# Side-chain replacements in a nanobody directed at a TPD1 homolog

A tryptophan in a surface loop marks the site examined here on TPD1 protein homolog 1-like, from Myrtoideae. Nothing was measured at the bench: all structures and outcomes are computed predictions.

Target sequence, possibly one domain of the protein: MAVFSHRRLVLHGSSSECTNRDISISQSRDSSSSGIPQFIVQIVNTCAAPRCSPSGIHLHCGWFASARVVNPRRFKRLSYDDCLVNGGEALNPSQIVRFTYSNSFMYPLVFKYAKFC

Starting nanobody: QVQLVESGGGLVQAGGSLRLSCAASGRTDSIIIYGWFRQAPGKEREFVAAIDWSGGKIYYADSVKGRFTISRDNAKNTVYLQMNSLKPEDTAVYYCAALVSLPDRNGGLIQIVYWGQGTQVTVSS

Predicted complex (target, then binder):
Amino acid sequence: MAVFSHRRLVLHGSSSECTNRDISISQSRDSSSSGIPQFIVQIVNTCAAPRCSPSGIHLHCGWFASARVVNPRRFKRLSYDDCLVNGGEALNPSQIVRFTYSNSFMYPLVFKYAKFC
Amino acid sequence: QVQLVESGGGLVQAGGSLRLSCAASGRTDSIIIYGWFRQAPGKEREFVAAIDWSGGKIYYADSVKGRFTISRDNAKNTVYLQMNSLKPEDTAVYYCAALVSLPDRNGGLIQIVYWGQGTQVTVSS
Repeated sequence: MAVFSHRRLVLHGSSSECTNRDISISQSRDSSSSGIPQFIVQIVNTCAAPRCSPSGIHLHCGWFASARVVNPRRFKRLSYDDCLVNGGEALNPSQIVRFTYSNSFMYPLVFKYAKFC
Repeated sequence: QVQLVESGGGLVQAGGSLRLSCAASGRTDSIIIYGWFRQAPGKEREFVAAIDWSGGKIYYADSVKGRFTISRDNAKNTVYLQMNSLKPEDTAVYYCAALVSLPDRNGGLIQIVYWGQGTQVTVSS
């Protein structure tokens, strides 16, 4: 069995399959903002498999709210802890979904589920 | 605008029960989620329970599942939190919250959270 201490080698099923670990969610504070803090969210499919584009991507978004409009085609609340990414459309390899929101603090956004290949 | 007024807080012995009420007024037709949060001294505000307007879908924090029940009376625009089997760890200021969804001029949605002023719950040993 390969040891997970080395980032180049992962032994969990086929390397051609995409999993939730291939949906990268990152946030950073927009340093150019004044007033209410703004945060930039990027969601990226890092899967190497050329035919696997996860769709119907949902995040745990808790009580997410924004004083600034967030484009619902990019990120949309469906219910309390359920937010839809990219309008449910497939997220192609290396495609970036980016949006900005405004709040007093950074909201945790964590992968919930998606339809994989 | 939405105004939220909590009531029902107080002092209770461990194992006891309290029922919190939150009366909503103003533009209540814009509310899409009601919730209860709590904040103990020196801690961050934490989620307790929420109820969606559309289907009555209900959510609880793991720490309160089986002990707390959220409900609503749509005719009174009131949300309740029934708290049973209270523990000293439940001691906090409890806040009612309403998540409101409003369209902006460009067809997007702004989501604003309105908070009540809070009601103190103290659970003694």

Numbering runs sequentially along each chain, without an antibody scheme. The tryptophan, target W63, initially meets binder I33, F37, A97, L99 and V113. Target Y80 meets binder I33, F47, A50, D52 and Y59, while the binder's CDR3 loop reaches target A65, S66, V69 and R77. Each candidate makes one replacement in the best design so far.

## 1. V to T at position 113

Under V to T at position 113, predicted affinity drops sharply. This CDR3 valine rests against target W63, whereas the candidate cannot be placed reliably. Threonine has a similar shape, so its hydroxyl probably suits the indole ring less than a methyl does.

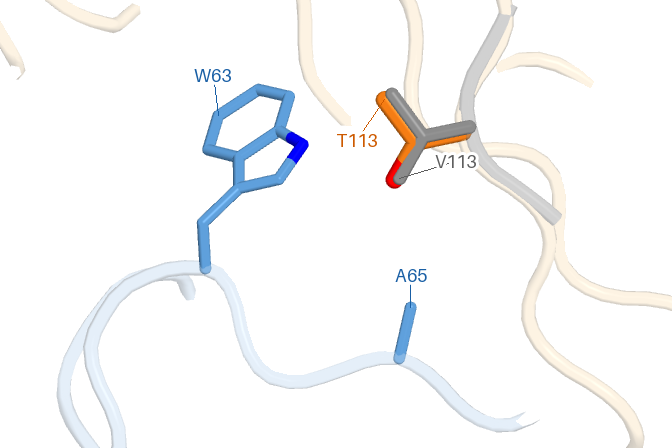
V to T at position 113, overlaid on the earlier pose near target W63 and A65, with the old side chain gray, the new one orange and target residues blue. The close-ups each come from a single predicted structure, whose polar contacts are dashed; only those that persist from model to model count as bonds in the text.

## 2. G to I at position 35

Binding-wise, the candidate with G to I at position 35 is predicted to be severely impaired. The CDR1 glycine only grazes target W63, and isoleucine leaves the binding geometry uncertain. A branched side chain may occupy room the tryptophan needs.

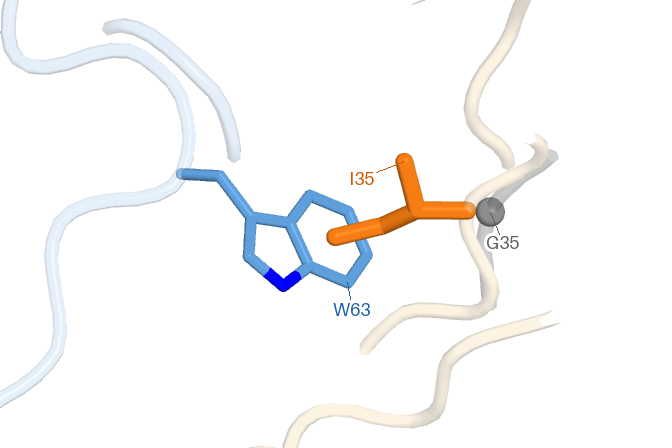
G to I at position 35, overlaid on the earlier pose near target W63.

## 3. D to K at position 52

Our calculations indicate that D to K at position 52 strongly disfavors complex formation. This CDR2 aspartate touches target S79 and hydrogen-bonds to the Y80 backbone. No dependable arrangement emerges with lysine, whose length and opposite charge may both fit poorly here.

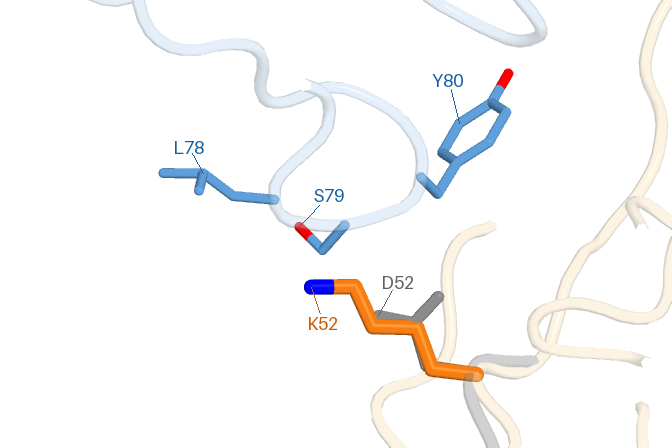
D to K at position 52, overlaid on the earlier pose near target L78, S79 and Y80.

## 4. L to D at position 99

Carrying L to D at position 99, the binder is expected to attach far less firmly. The CDR3 leucine lies against target W63 and R77, and the candidate has no well-defined placement. Aspartate could in principle pair with arginine, but losing nonpolar packing beside the tryptophan probably matters more.

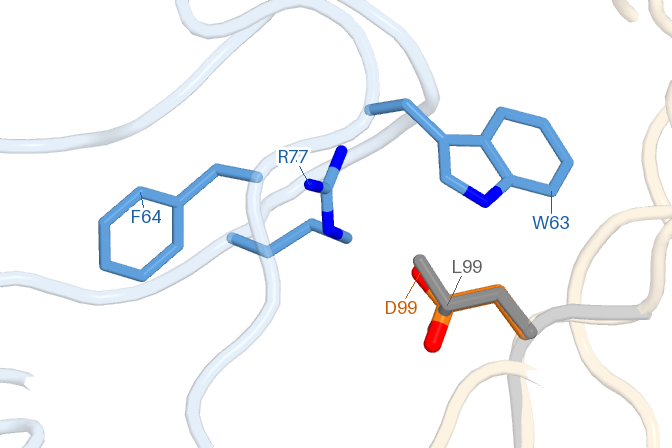
L to D at position 99, overlaid on the earlier pose near target W63, F64 and R77.

## 5. V to A at position 100

For predicted binding, V to A at position 100 is harmful. This CDR3 valine makes no consistent target contact, yet the complex becomes uncertain with alanine. Contacts do not explain the loss, though valine may support the loop's shape.

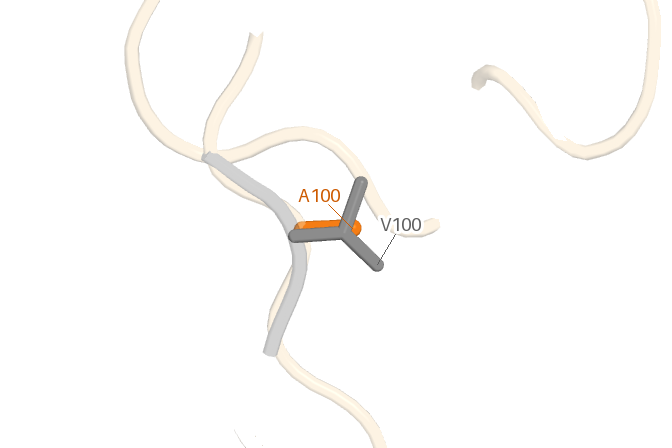
V to A at position 100, overlaid on the earlier pose, with no target residue close enough to draw.

## 6. A to S at position 98

Under A to S at position 98, computed affinity falls steeply. The alanine, near the start of CDR3, only brushes target W63, and serine yields no trustworthy pose. An added hydroxyl might disturb the neighboring binder residues A97 and L99, which both meet that ring.

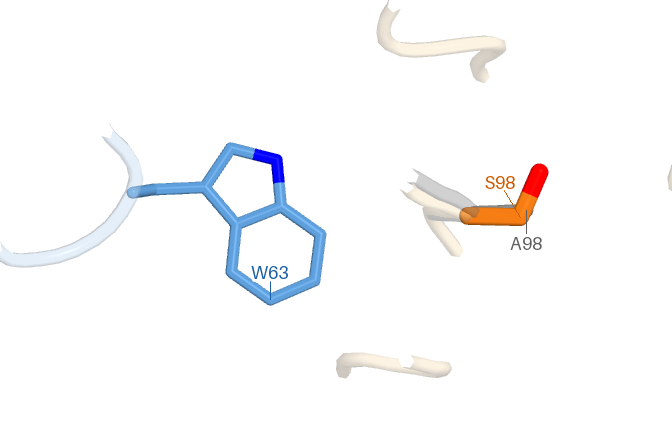
A to S at position 98, overlaid on the earlier pose near target W63.

## 7. L to F at position 99

The candidate with L to F at position 99 shows greatly impaired binding in the model. Leucine's fit against target W63 and R77 gives way to an unresolved arrangement. Since both aspartate and phenylalanine fare badly, this position appears to need leucine's shape as well as its nonpolar character.

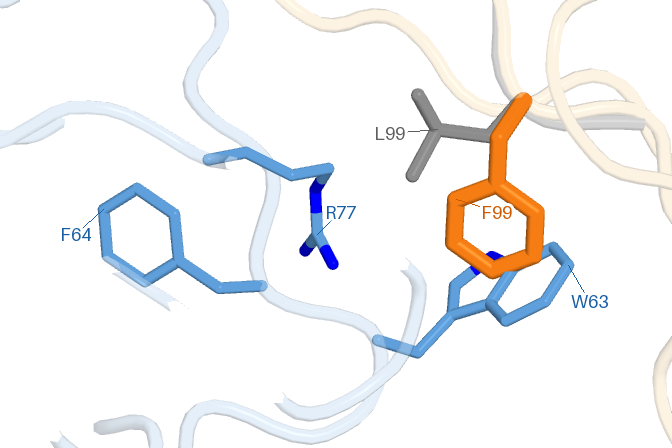
L to F at position 99, overlaid on the earlier pose near target W63, F64 and R77.

## 8. Q to E at position 111

Our calculations indicate that Q to E at position 111 disfavors the complex. This CDR3 glutamine touches target A65 and shares a backbone-to-backbone hydrogen bond with S66. Glutamate keeps the shape but is not placed with confidence, suggesting that the neutral amide matters despite nearby target R77.

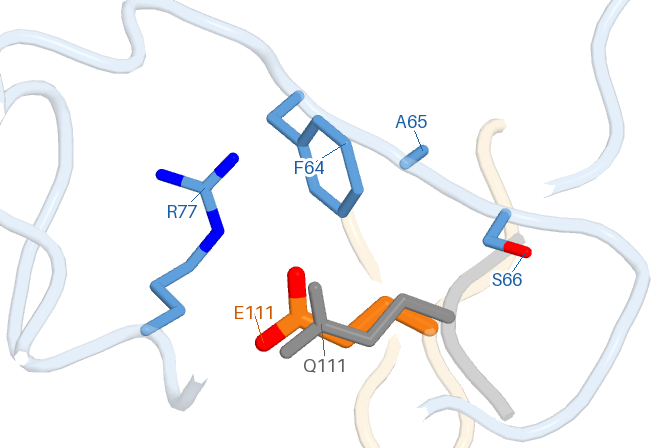
Q to E at position 111, overlaid on the earlier pose near target F64, A65, S66 and R77.

## 9. I to S at position 110

With I to S at position 110, the binder is predicted to hold on much more weakly. The CDR3 isoleucine makes a hydrophobic contact with target V69, while the candidate finds no convincing orientation. Serine is probably too small and polar to cover that valine.

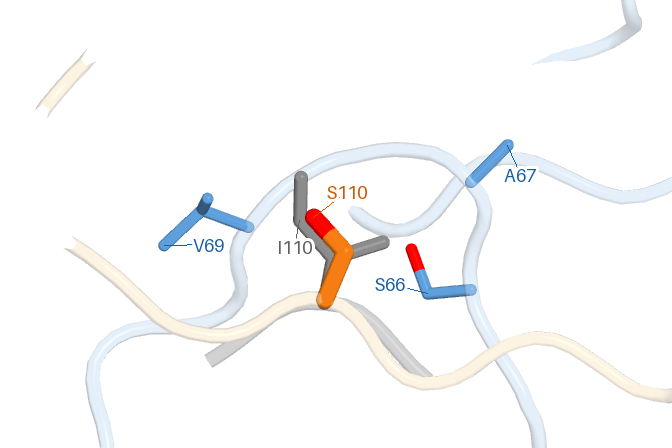
I to S at position 110, overlaid on the earlier pose near target S66, A67 and V69.

## 10. I to K at position 112

For predicted binding, I to K at position 112 is beneficial. The CDR3 isoleucine has no lasting target contact, and lysine only skims target A65, but binder I110 gains packing against target R68. The benefit may be indirect, with a water-friendly side chain letting the loop settle differently. This candidate becomes the best design so far.

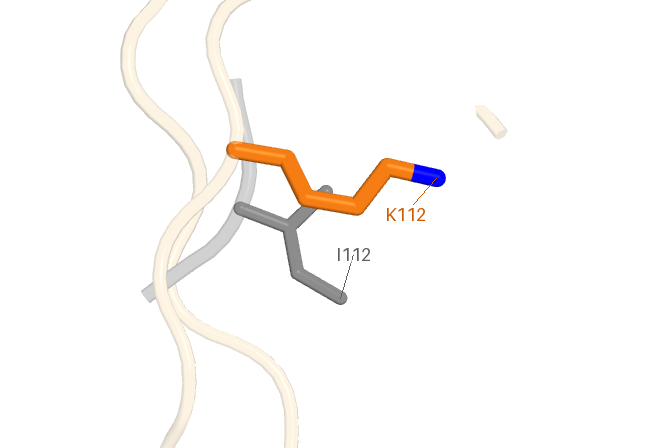
I to K at position 112, with no target residue close enough to draw.

## 11. G to D at position 108

Under G to D at position 108, modelled affinity goes down substantially. The CDR3 glycine scarcely reaches target V69. Aspartate presses against it, while binder D104 loses its own contact there. A second carboxylate near this nonpolar residue, or the loss of glycine's flexibility, may unsettle the loop.

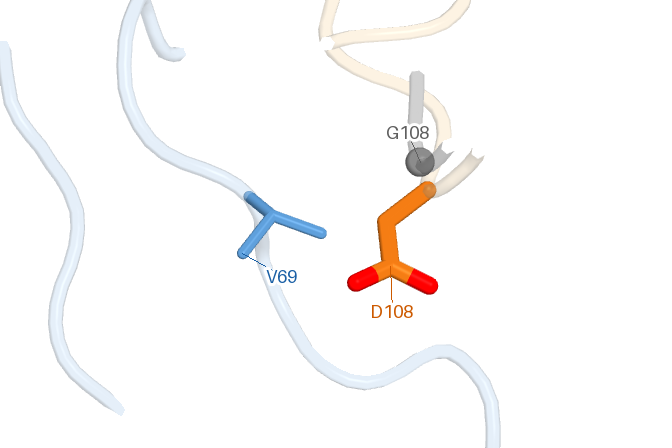
G to D at position 108, beside target V69.

## 12. Y to M at position 34

Binding-wise, the candidate with Y to M at position 34 is predicted to be improved. Both side chains at this CDR1 position have only marginal contact with target W63. However, the hydrogen bond from binder D52 to the target Y80 backbone, which had lapsed, returns. The slimmer methionine may adjust packing within the nanobody. It is carried forward alongside K112.

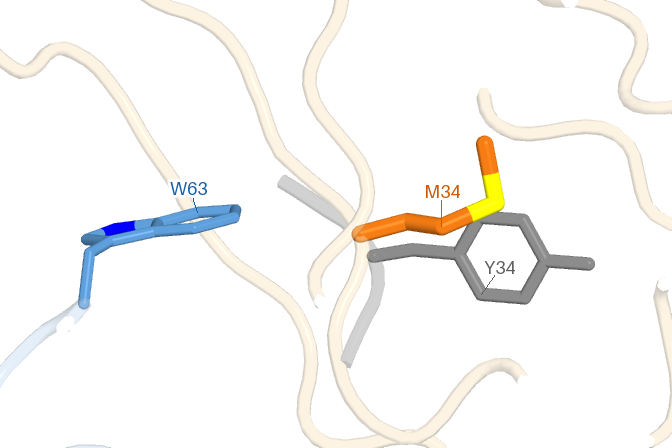
Y to M at position 34, near target W63.

## 13. A to L at position 50

Our calculations indicate that A to L at position 50 heavily disfavors association. In the best design so far, this CDR2 alanine contacts both target W63 and Y80. With leucine the placement becomes doubtful, probably because the two rings leave room for little more than a methyl group.

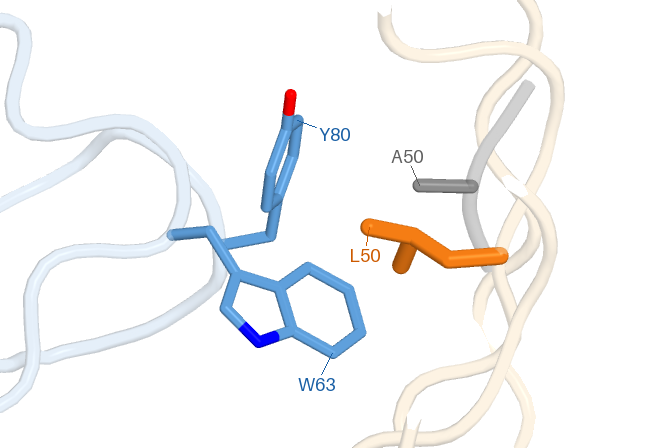
A to L at position 50, with target W63 and Y80.

## 14. D to P at position 52

Carrying D to P at position 52, the binder is expected to attach less firmly. Aspartate's contact with target S79 and its hydrogen bond to the Y80 backbone disappear, and proline makes no stable contact in return. Together with the lysine result, this suggests that a short polar side chain suits the position.

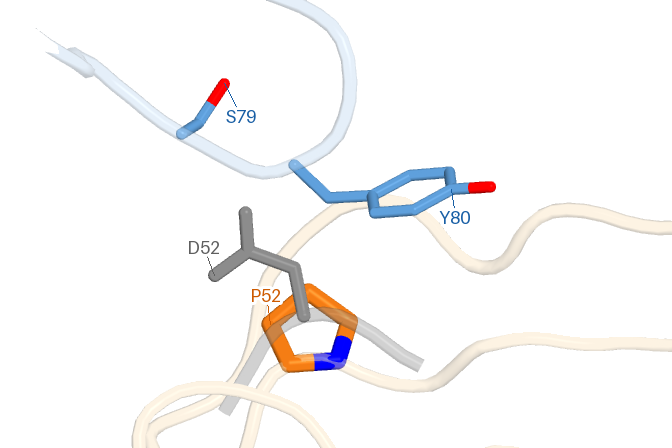
D to P at position 52, near target S79 and Y80.

## 15. Y to N at position 59

Y to N at position 59 is detrimental to predicted binding. Asparagine still touches target Y80 from CDR2, but presumably offers less surface than the aromatic ring. Elsewhere, binder Q111 exchanges a hydrogen bond with target R77, acquired along the way, for one to the S66 backbone, which may also contribute.

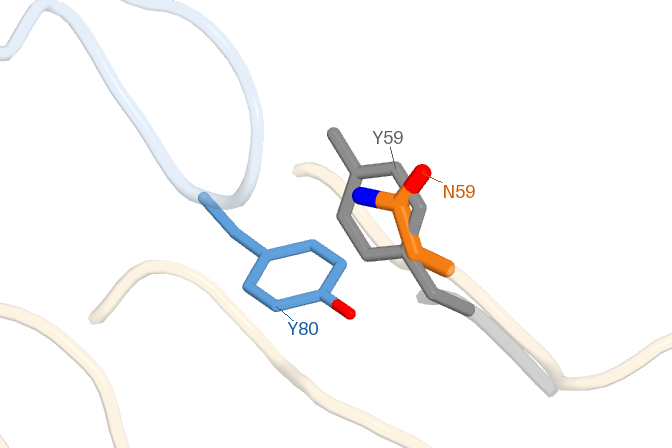
Y to N at position 59, beside target Y80.

## 16. Q to V at position 111

Under Q to V at position 111, predicted affinity declines markedly. Valine preserves the contact with target A65 and the backbone pairing with S66, but loses glutamine's hydrogen bond to R77. As glutamate also does worse, the position seems to favor a long side chain that is polar yet uncharged.

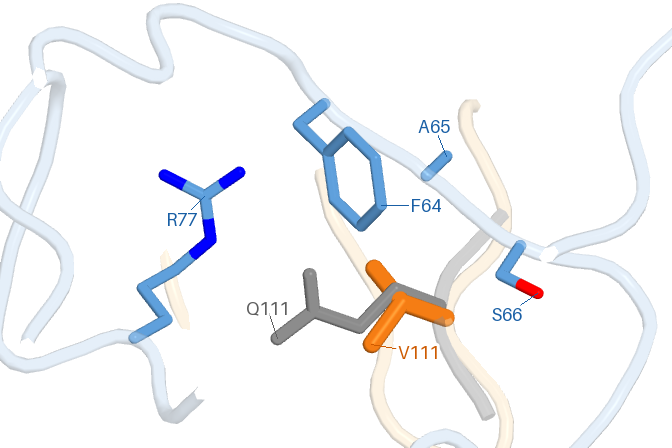
Q to V at position 111, with target F64, A65, S66 and R77.

## 17. I to A at position 33

The candidate with I to A at position 33 has improved binding in the model. The CDR1 isoleucine touches target W63 and Y80, whereas alanine retains only Y80. Binder I32 gains contact with target Y80, binder Y59 with target D81, and binder Q111 packs against target R77. Meanwhile, binder F47 leaves target Y80, D52 loses its hydrogen bond, and Q111 leaves target A65. Removing bulk apparently lets the partners reseat more favorably, and the replacement is kept.

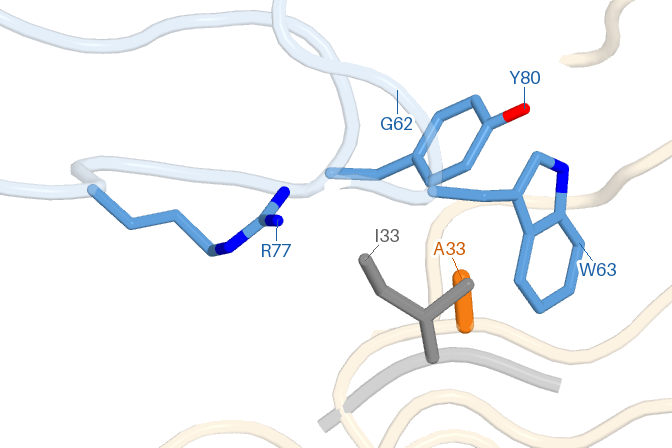
I to A at position 33, with target G62, W63, R77 and Y80.

## What the predictions favor

The best design overall combines I to A at position 33, Y to M at position 34 and I to K at position 112. Its interface is modelled with confidence, and its predicted binding is far better than at the start.

Final nanobody: QVQLVESGGGLVQAGGSLRLSCAASGRTDSIIAMGWFRQAPGKEREFVAAIDWSGGKIYYADSVKGRFTISRDNAKNTVYLQMNSLKPEDTAVYYCAALVSLPDRNGGLIQKVYWGQGTQVTVSS

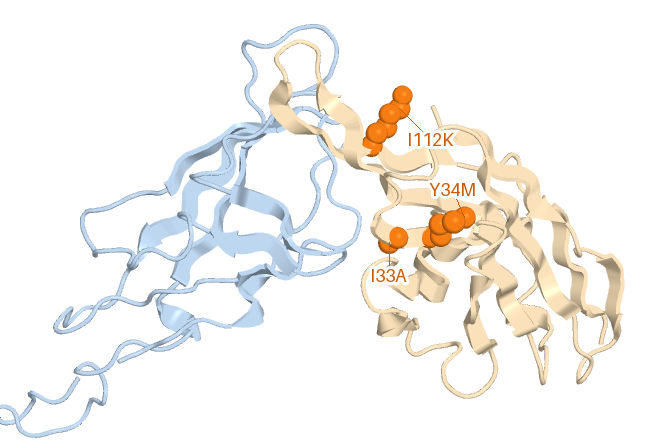
The whole final complex, with the target pale blue, the binder pale orange and side chains that differ from the start as orange spheres.

The predictions favor a closely fitted nonpolar pocket for target W63, lined by binder F37, F47, A50, A97, L99 and V113. Target Y80 is met by binder I32, A33, A50, D52 and Y59. Small residues are preferred at binder positions 33, 35 and 50, with an aromatic ring at 59 and aspartate at 52, although that aspartate's hydrogen bond appears dispensable.

Along CDR3, the models favor hydrophobic I110 against target A67, R68 and V69, and the neutral amide of Q111, which packs on target R77 while its backbone pairs with S66. Positions with little direct contact also matter: methionine is preferred at 34, valine at 100, glycine at 108 and lysine at 112. The changes to avoid are added polarity at 98, 99, 110 or 113, extra bulk at 35, 50 or 99, and new negative charge at 108 or 111.